# Antibody Fv variants against a Leptotrichiaceae VRR-NUC domain-containing protein

Target, a VRR-NUC domain-containing protein from Leptotrichiaceae: MNEKSLENKIKKHLKDNKHYYIKTHGSVFGKAGVPDLVACIDGKFIGIELKNPNGKGKISKLQIYNLDAILQSGGCTLLTDNYGDYIDFYNEITKKN

Starting Fv: VH: QVQLQQSGAEVKKPGESLKISCEASGYNFADYHIGWVRQMPGKGLEWMGIINDGIGFIRYSPPFQGQVTITADRSITTAYLEWSSLKASDTAMYYCARGLEEGSPSSLAPWGQGTLVTVSS VL: DIQMTQSPDSLAVSLGERATINCESSQTVQFGEAKPNFLAWYQQKPGQPPKLLISWADERASGVPDRFSGSGSGTSFTLTISSLQAEDVAVYYCQQFRVLPQTFGQGTRLEIK

In silico complex, binder last:
Amino acid sequence: MNEKSLENKIKKHLKDNKHYYIKTHGSVFGKAGVPDLVACIDGKFIGIELKNPNGKGKISKLQIYNLDAILQSGGCTLLTDNYGDYIDFYNEITKKN
Amino acid sequence: QVQLQQSGAEVKKPGESLKISCEASGYNFADYHIGWVRQMPGKGLEWMGIINDGIGFIRYSPPFQGQVTITADRSITTAYLEWSSLKASDTAMYYCARGLEEGSPSSLAPWGQGTLVTVSS
Amino acid sequence: DIQMTQSPDSLAVSLGERATINCESSQTVQFGEAKPNFLAWYQQKPGQPPKLLISWADERASGVPDRFSGSGSGTSFTLTISSLQAEDVAVYYCQQFRVLPQTFGQGTRLEIK
Repeated sequence: MNEKSLENKIKKHLKDNKHYYIKTHGSVFGKAGVPDLVACIDGKFIGIELKNPNGKGKISKLQIYNLDAILQSGGCTLLTDNYGDYIDFYNEITKKN
Repeated sequence: QVQLQQSGAEVKKPGESLKISCEASGYNFADYHIGWVRQMPGKGLEWMGIINDGIGFIRYSPPFQGQVTITADRSITTAYLEWSSLKASDTAMYYCARGLEEGSPSSLAPWGQGTLVTVSS
Repeated sequence: DIQMTQSPDSLAVSLGERATINCESSQTVQFGEAKPNFLAWYQQKPGQPPKLLISWADERASGVPDRFSGSGSGTSFTLTISSLQAEDVAVYYCQQFRVLPQTFGQGTRLEIK
């Protein structure tokens, strides 16, 4: 599954579960290195960075910095190249304590 | 090659103003942060603050907030550290250093050669 | 703010022997549960500016000899010099760059025994 197909699957899952999300475009007019997808799930700020599933996509240091800033602010982050990881992540962040 | 050239040593009296410079070359100035680090005589390194003029980002370490002003001029690829009224306790070596990583605050390389500021009555 | 504490404050090591310097942070400097750690090491010789040795806890900067290595994660980090050379006499600093303000350790003075 290529990165675009993975993205589309995740977007469909978010939409089907009625979660607000934004597809970022690397932001030409704003902050560089933002996560590919930003969502609000159960009141939490979620940042999702997608890697190329063929293993060639390295995450930049700027992307790591931004994901970490989300974590430090109390959000949740996912860096993944596959849909299974996304589902496991989703189930973890939506589980009741 | 990436270089940072700092202005020369200064000898000042308490109450005088001072603006020291850090001229950058060999890279796109707007893409990287520049930090300022103080080292008092015989002491360790103190992070003072950081600027990225390309994104309009300035942050200070709390002890330096309101005590110094960090600025930059993209047209001459130069960062500045400025005091409006020097104190004897400002006597130190001041380094500028570039963030290692494009776009984000990071570790520091390369470093300028340092500017020695001596403030005495 | 994250406080960085080095140990020891000074040490003396014989030429060719292993030197070990430790750094502890008051809070984690690791990116979540991932490997990257926002931790750097610097060398400063008398009369010179600091020089970056290691970034991201274990990545040697360009031109740094193989005898320098970094390890650790989370809150505890180590700089190791595997075979001490005369030119390694310096003060060594760790630094966290995860949160602003960035902060340095107090420094460790390394001497030849």

Residues are numbered sequentially along each chain, not by an antibody scheme. No experiments stand behind these structures or binding outcomes; all are predictions.

The starting site was a helical stretch of the target, from Lys61 to Gln72. Heavy Glu101, light Trp56 and light Glu59 gathered around target Lys61, while heavy Ser104 and Pro105 rested on target Tyr65. Light Phe31, Pro36, Phe38 and Arg98 together covered target Ile64, Leu67, Asp68, Leu71 and Gln72.

## 1. Light Arg98

Light Arg98 to Ser was predicted to weaken binding. This CDR-L3 arginine had formed a salt bridge with target Asp68 and a backbone hydrogen bond to target Gln72. The variant could not be placed reliably, perhaps because a short, neutral serine cannot replace the charge pair.

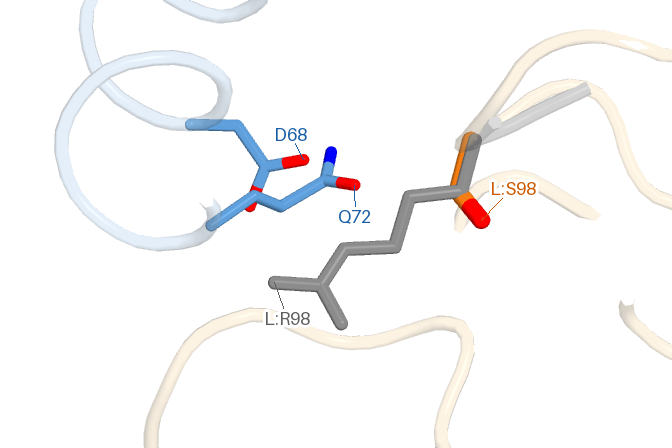
Light Arg98 to Ser, overlaid on the earlier pose, with the old side chain gray, the new one orange, and target Asp68 and Gln72 blue. Each close-up shows one of several predicted models, with close polar atoms joined by dashes; the text counts only contacts that most of the models share.

## 2. Light Phe31

The light Phe31 to Gln variant was expected to show weaker binding than the running best. The CDR-L1 ring had lain against target Ile64, Leu67, Asp68 and Leu71. No dependable pose emerged, but polar glutamine probably suited this largely hydrophobic patch poorly.

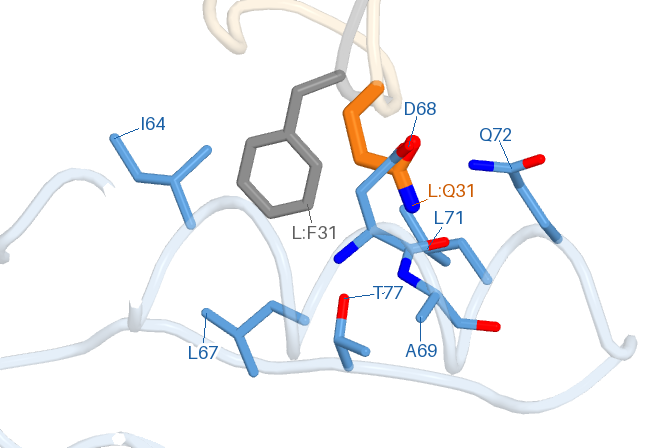
Light Phe31 to Gln, overlaid near target Ile64, Leu67, Asp68 and Leu71.

## 3. Heavy Pro105

One would have expected the heavy Pro105 to Leu variant to bind more weakly than the running best. Proline had touched target Tyr65, and its backbone constraint may have helped shape CDR-H3. Where leucine would sit remained uncertain.

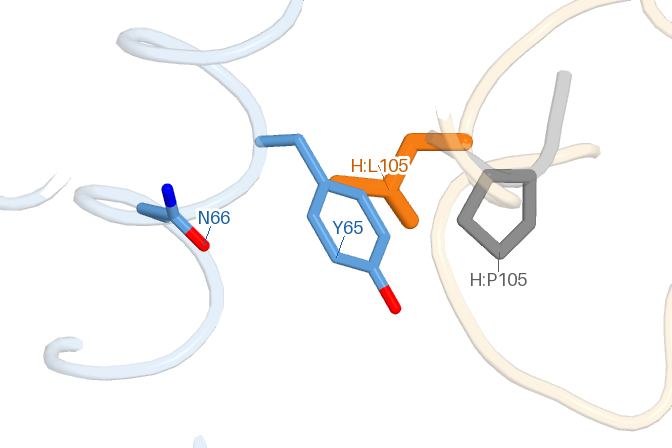
Heavy Pro105 to Leu, overlaid near target Tyr65 and Asn66.

## 4. Light Phe31 and Phe38

After light Phe31 to Trp and light Phe38 to Lys, predicted affinity was lower. The rings had met the target's hydrophobic patch and Asp68, respectively, and the variant had no clear pose. Tryptophan's bulk or the lost ring at light 38 could have been responsible.

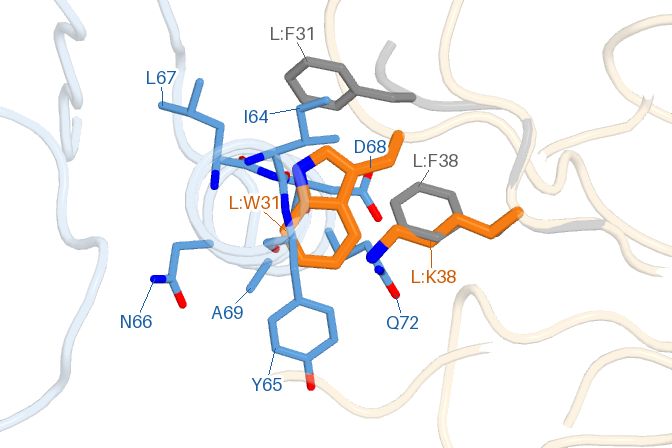
Light Phe31 to Trp and Phe38 to Lys, overlaid near target Ile64, Leu67 and Asp68.

## 5. Heavy Glu101 and light Trp56

For heavy Glu101 to His with light Trp56 to Phe, the predicted outcome was a loss of affinity. Both original residues had contacted target Lys61. One edit removed a negative charge near the lysine and the other shrank the aromatic surface against it. Either may have mattered, and the new geometry was unresolved.

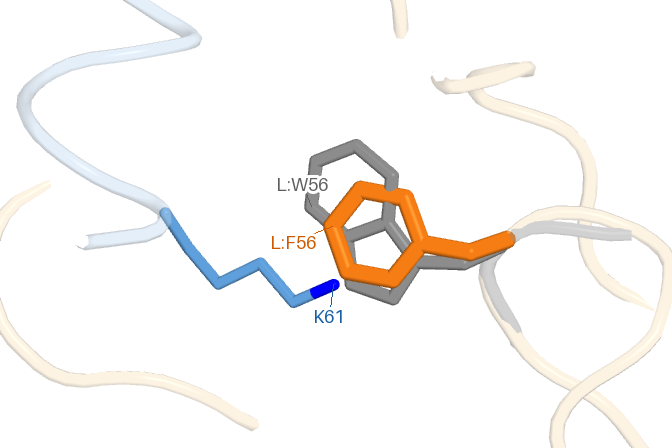
Light Trp56 to Phe, overlaid near target Lys61.

## 6. Light Gln30 and Val99

Light Gln30 to Arg with light Val99 to Gly weakened predicted binding. Light Gln30 had made no lasting contact, and light Val99 had only grazed target Gln72. The variant gave no trustworthy pose, and the contacts did not explain the loss.

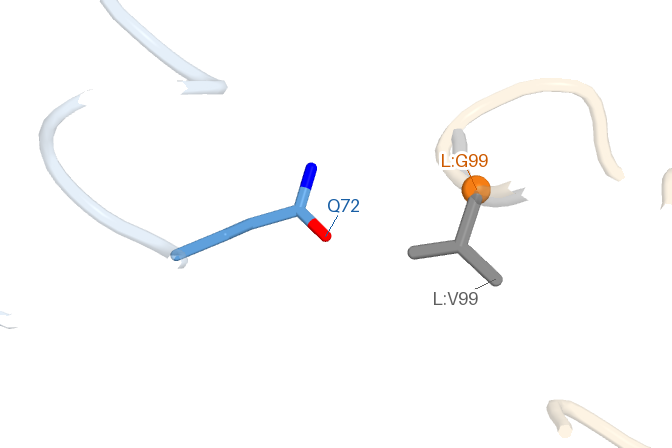
Light Val99 to Gly, overlaid near target Gln72.

## 7. Heavy Ser104

The heavy Ser104 to Met variant was predicted to show much stronger binding than the running best. Serine had reached only target Tyr65, whereas methionine extended from CDR-H3 to target Lys61 and Leu62 as well. Its long, flexible, nonpolar side chain probably buried more of the helix. The edit was carried forward.

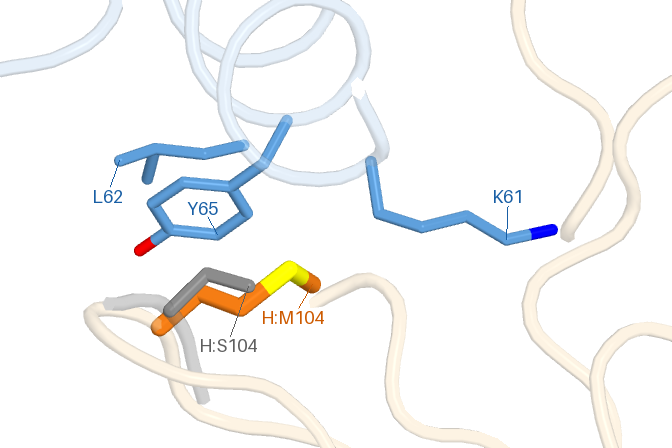
Heavy Ser104 to Met, with target Lys61, Leu62 and Tyr65.

## 8. Light Glu33 and Val99

With light Glu33 to Gln and light Val99 to Ser, one would have expected binding about as tight as the running best's. Neither residue at light 33 held a steady contact. Serine replaced a marginal touch on target Gln72 with a hydrogen bond, which may only have repaid the cost of shedding water. Neither edit was kept.

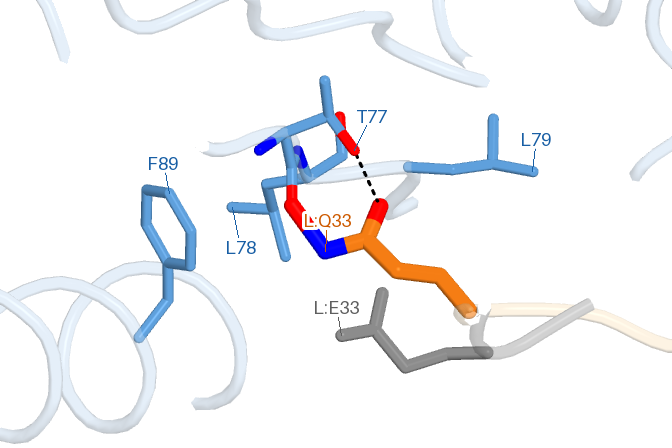
Light Glu33 to Gln, with target Thr77, Leu78 and Leu79.

## 9. Heavy Gly103 and light Phe31

After heavy Gly103 to Ser and light Phe31 to Tyr, computed affinity was higher. Serine settled against target Leu62, which glycine had scarcely reached. Tyrosine kept the ring's contacts and added a hydrogen bond to Thr77, on a target strand.

Light Phe38 exchanged target Asp68 for Ile64, while heavy Glu101 and light Pro36 lost their contacts. This comparison alone could not divide the credit between the edits, and both were carried forward.

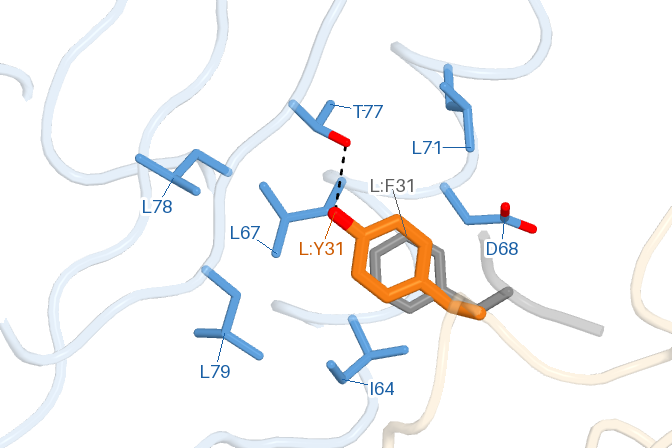
Light Phe31 to Tyr, with target Ile64, Leu67, Leu71 and Thr77.

## 10. Light Phe38 and Trp56

For light Phe38 to Asp with light Trp56 to Ala, the prediction was a large loss of affinity. Phenylalanine had covered target Ile64 and Tyr65, and tryptophan target Lys61. No reliable pose remained, plausibly because two aromatic surfaces were gone and an acid had been introduced near target Asp68.

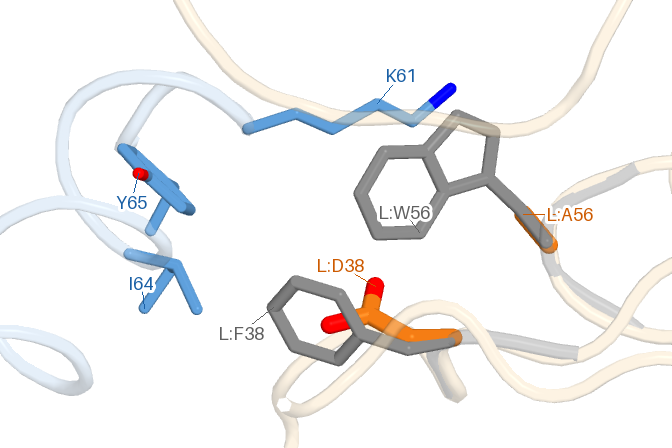
Light Phe38 to Asp and Trp56 to Ala, overlaid near target Lys61, Ile64 and Tyr65.

## 11. Light Tyr31

Light Tyr31 to Phe greatly weakened predicted binding. The ring still met target Ile64, Leu67, Asp68 and Leu71, but the hydrogen bond to target Thr77 disappeared. Contacts regained by light Pro36 and Phe38 did not compensate. Since heavy Ser103 stayed, this isolated the tyrosine hydroxyl as the likely source of the gain in variant 9.

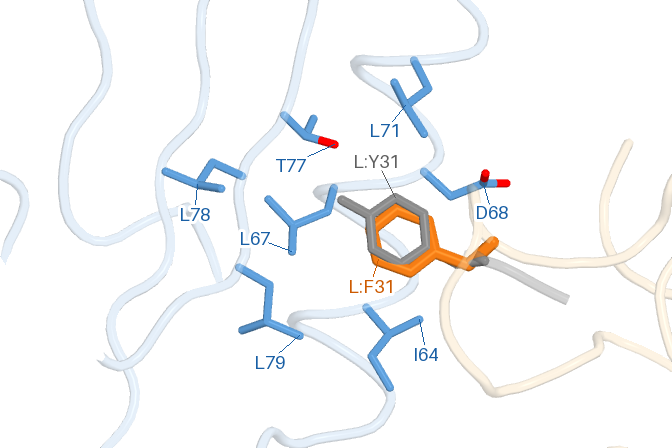
Light Tyr31 to Phe, with target Ile64, Leu67, Leu71 and Thr77.

## 12. Light Tyr31 and Arg98

The variant with light Tyr31 to His and light Arg98 to His was expected to show far weaker binding than the running best. Its placement was uncertain. Histidine, shorter than either residue and mostly neutral, probably reproduced neither tyrosine's bond to target Thr77 nor arginine's salt bridge with target Asp68.

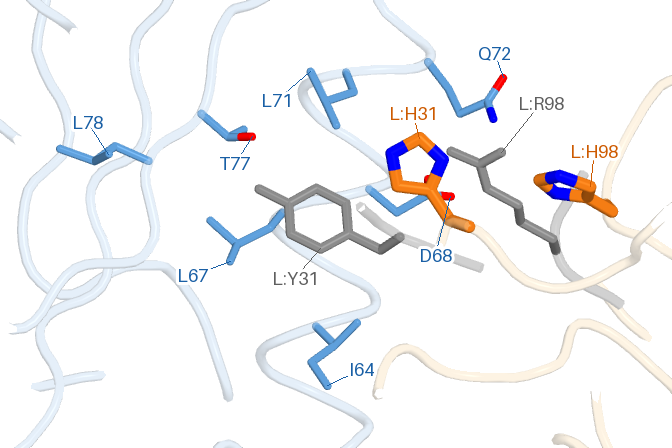
Light Tyr31 to His and Arg98 to His, with target Asp68, Gln72 and Thr77.

## 13. Light Ala34 and Val99

With light Ala34 to Ser and light Val99 to Asn, one would have expected weaker binding than the running best's. Light 34 lost its faint touch on target Ile64. Asparagine hydrogen-bonded to target Gln72 where valine had packed, but light Arg98 lost its backbone bond to that residue. The new bond may thus have merely displaced another.

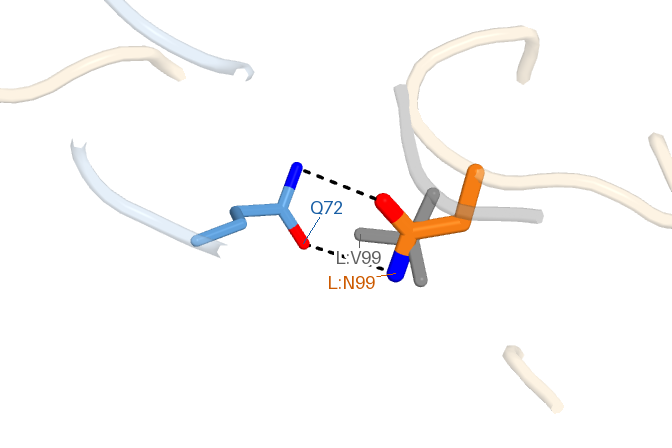
Light Val99 to Asn, with target Gln72.

## 14. Heavy Met104 and light Tyr31

After heavy Met104 to Phe and light Tyr31 to Phe, modelled affinity was much lower. Heavy Phe104 kept methionine's contacts with target Leu62 and Tyr65 and also reached target Lys61, while light 31 again lost its bond to target Thr77. The light edit alone had brought a large loss, so the heavy edit could not be judged.

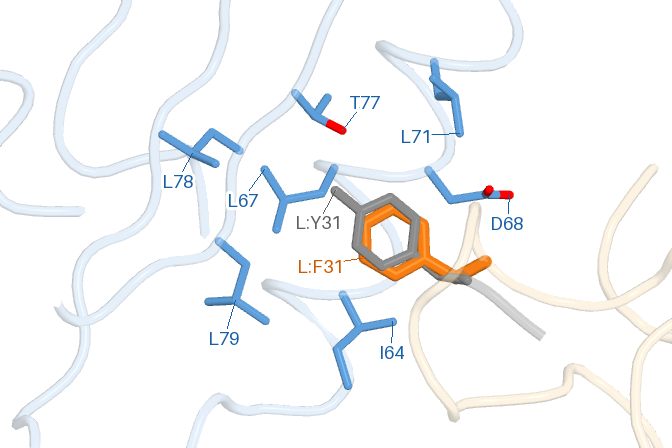
Light Tyr31 to Phe, with target Leu67, Asp68, Leu71 and Thr77.

## 15. Light Phe38

For light Phe38 to Tyr, the predicted outcome was a large loss of affinity. Tyrosine hydrogen-bonded to target Asp68 but gave up packing against target Ile64 and Tyr65. Light Arg98 also lost its packing against that aspartate. The hydroxyl may have drawn the ring away from more valuable nonpolar contacts.

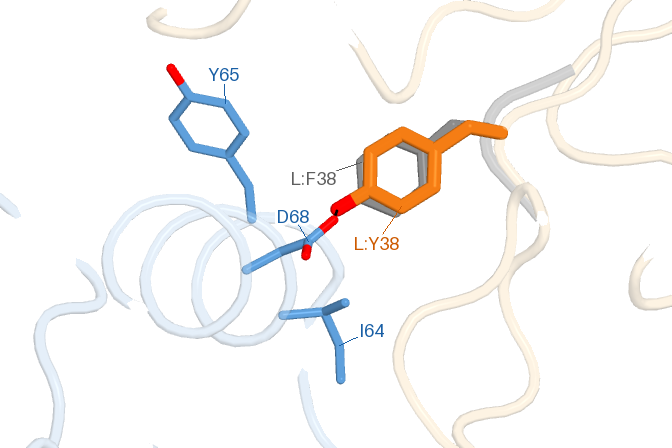
Light Phe38 to Tyr, with target Ile64, Tyr65 and Asp68.

## 16. Light Pro36

Light Pro36 to Val was predicted to improve binding. Proline had no consistent contact in the running best, whereas valine rested on target Ile64. Light Glu33 gained a hydrogen bond to target Thr77 and contact with target Leu78, and heavy Glu101 returned to target Lys61. Removing proline may have let CDR-L1 settle closer. The edit was carried forward.

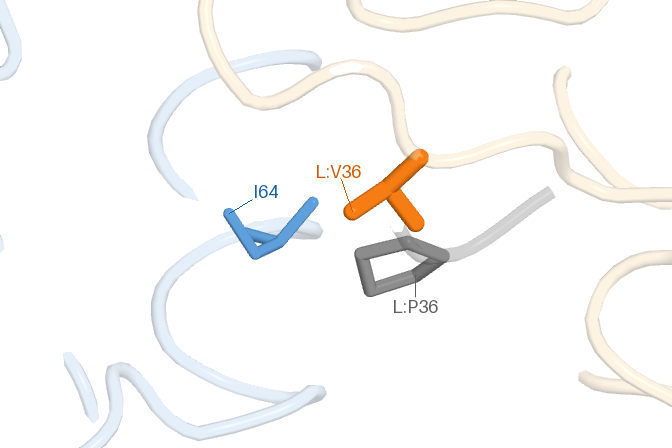
Light Pro36 to Val, with target Ile64.

## 17. Light Trp56

The light Trp56 to Gln variant was expected to show much weaker binding than the running best. This CDR-L2 position still touched target Lys61, and heavy Glu101 gained a salt bridge to it, so the contacts alone did not explain the loss. Tryptophan's broad aromatic face may have held the lysine better, through burial or cation–π attraction.

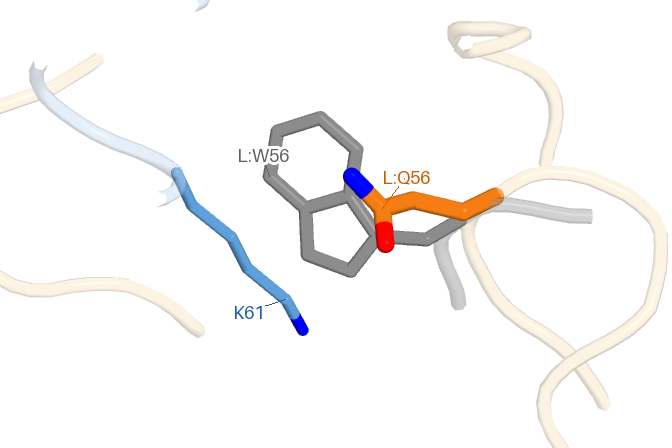
Light Trp56 to Gln, with target Lys61.

## The resulting design and the target's preferences

The overall best design was variant 16: VH: QVQLQQSGAEVKKPGESLKISCEASGYNFADYHIGWVRQMPGKGLEWMGIINDGIGFIRYSPPFQGQVTITADRSITTAYLEWSSLKASDTAMYYCARGLEESMPSSLAPWGQGTLVTVSS VL: DIQMTQSPDSLAVSLGERATINCESSQTVQYGEAKVNFLAWYQQKPGQPPKLLISWADERASGVPDRFSGSGSGTSFTLTISSLQAEDVAVYYCQQFRVLPQTFGQGTRLEIK

It carried heavy Gly103 to Ser, heavy Ser104 to Met, light Phe31 to Tyr and light Pro36 to Val. Its predicted binding was far stronger than that of the starting Fv, and its interface was modelled with moderate confidence.

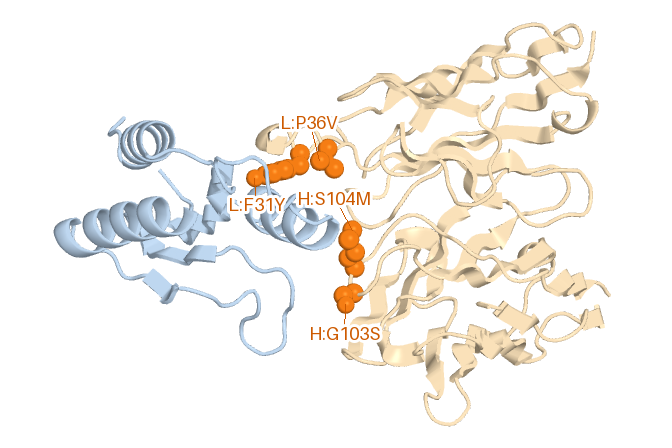
The final complex, with the target pale blue, the binder pale orange and side chains that differ from the start as orange spheres.

The predictions favored nonpolar cover along the target helix: methionine at heavy 104 across target Lys61, Leu62 and Tyr65, proline at heavy 105, valine at light 36, phenylalanine at light 38 and tryptophan at light 56. They also favored two polar anchors, light Arg98 paired with target Asp68 and light Tyr31 spanning the hydrophobic patch to reach target Thr77. Acids at heavy 101 and light 59 accompanied target Lys61, light Glu33 met the target strand and heavy Ser103 touched target Leu62, although no separate benefit was established for any of them.

The predictions disfavored trading the interface aromatics for small or polar residues, or removing the arginine. They did not reward hydrogen bonds gained at the expense of existing contacts: the same added hydroxyl was favored at light 31, where the ring kept its packing, and strongly disfavored at light 38, where that packing was lost.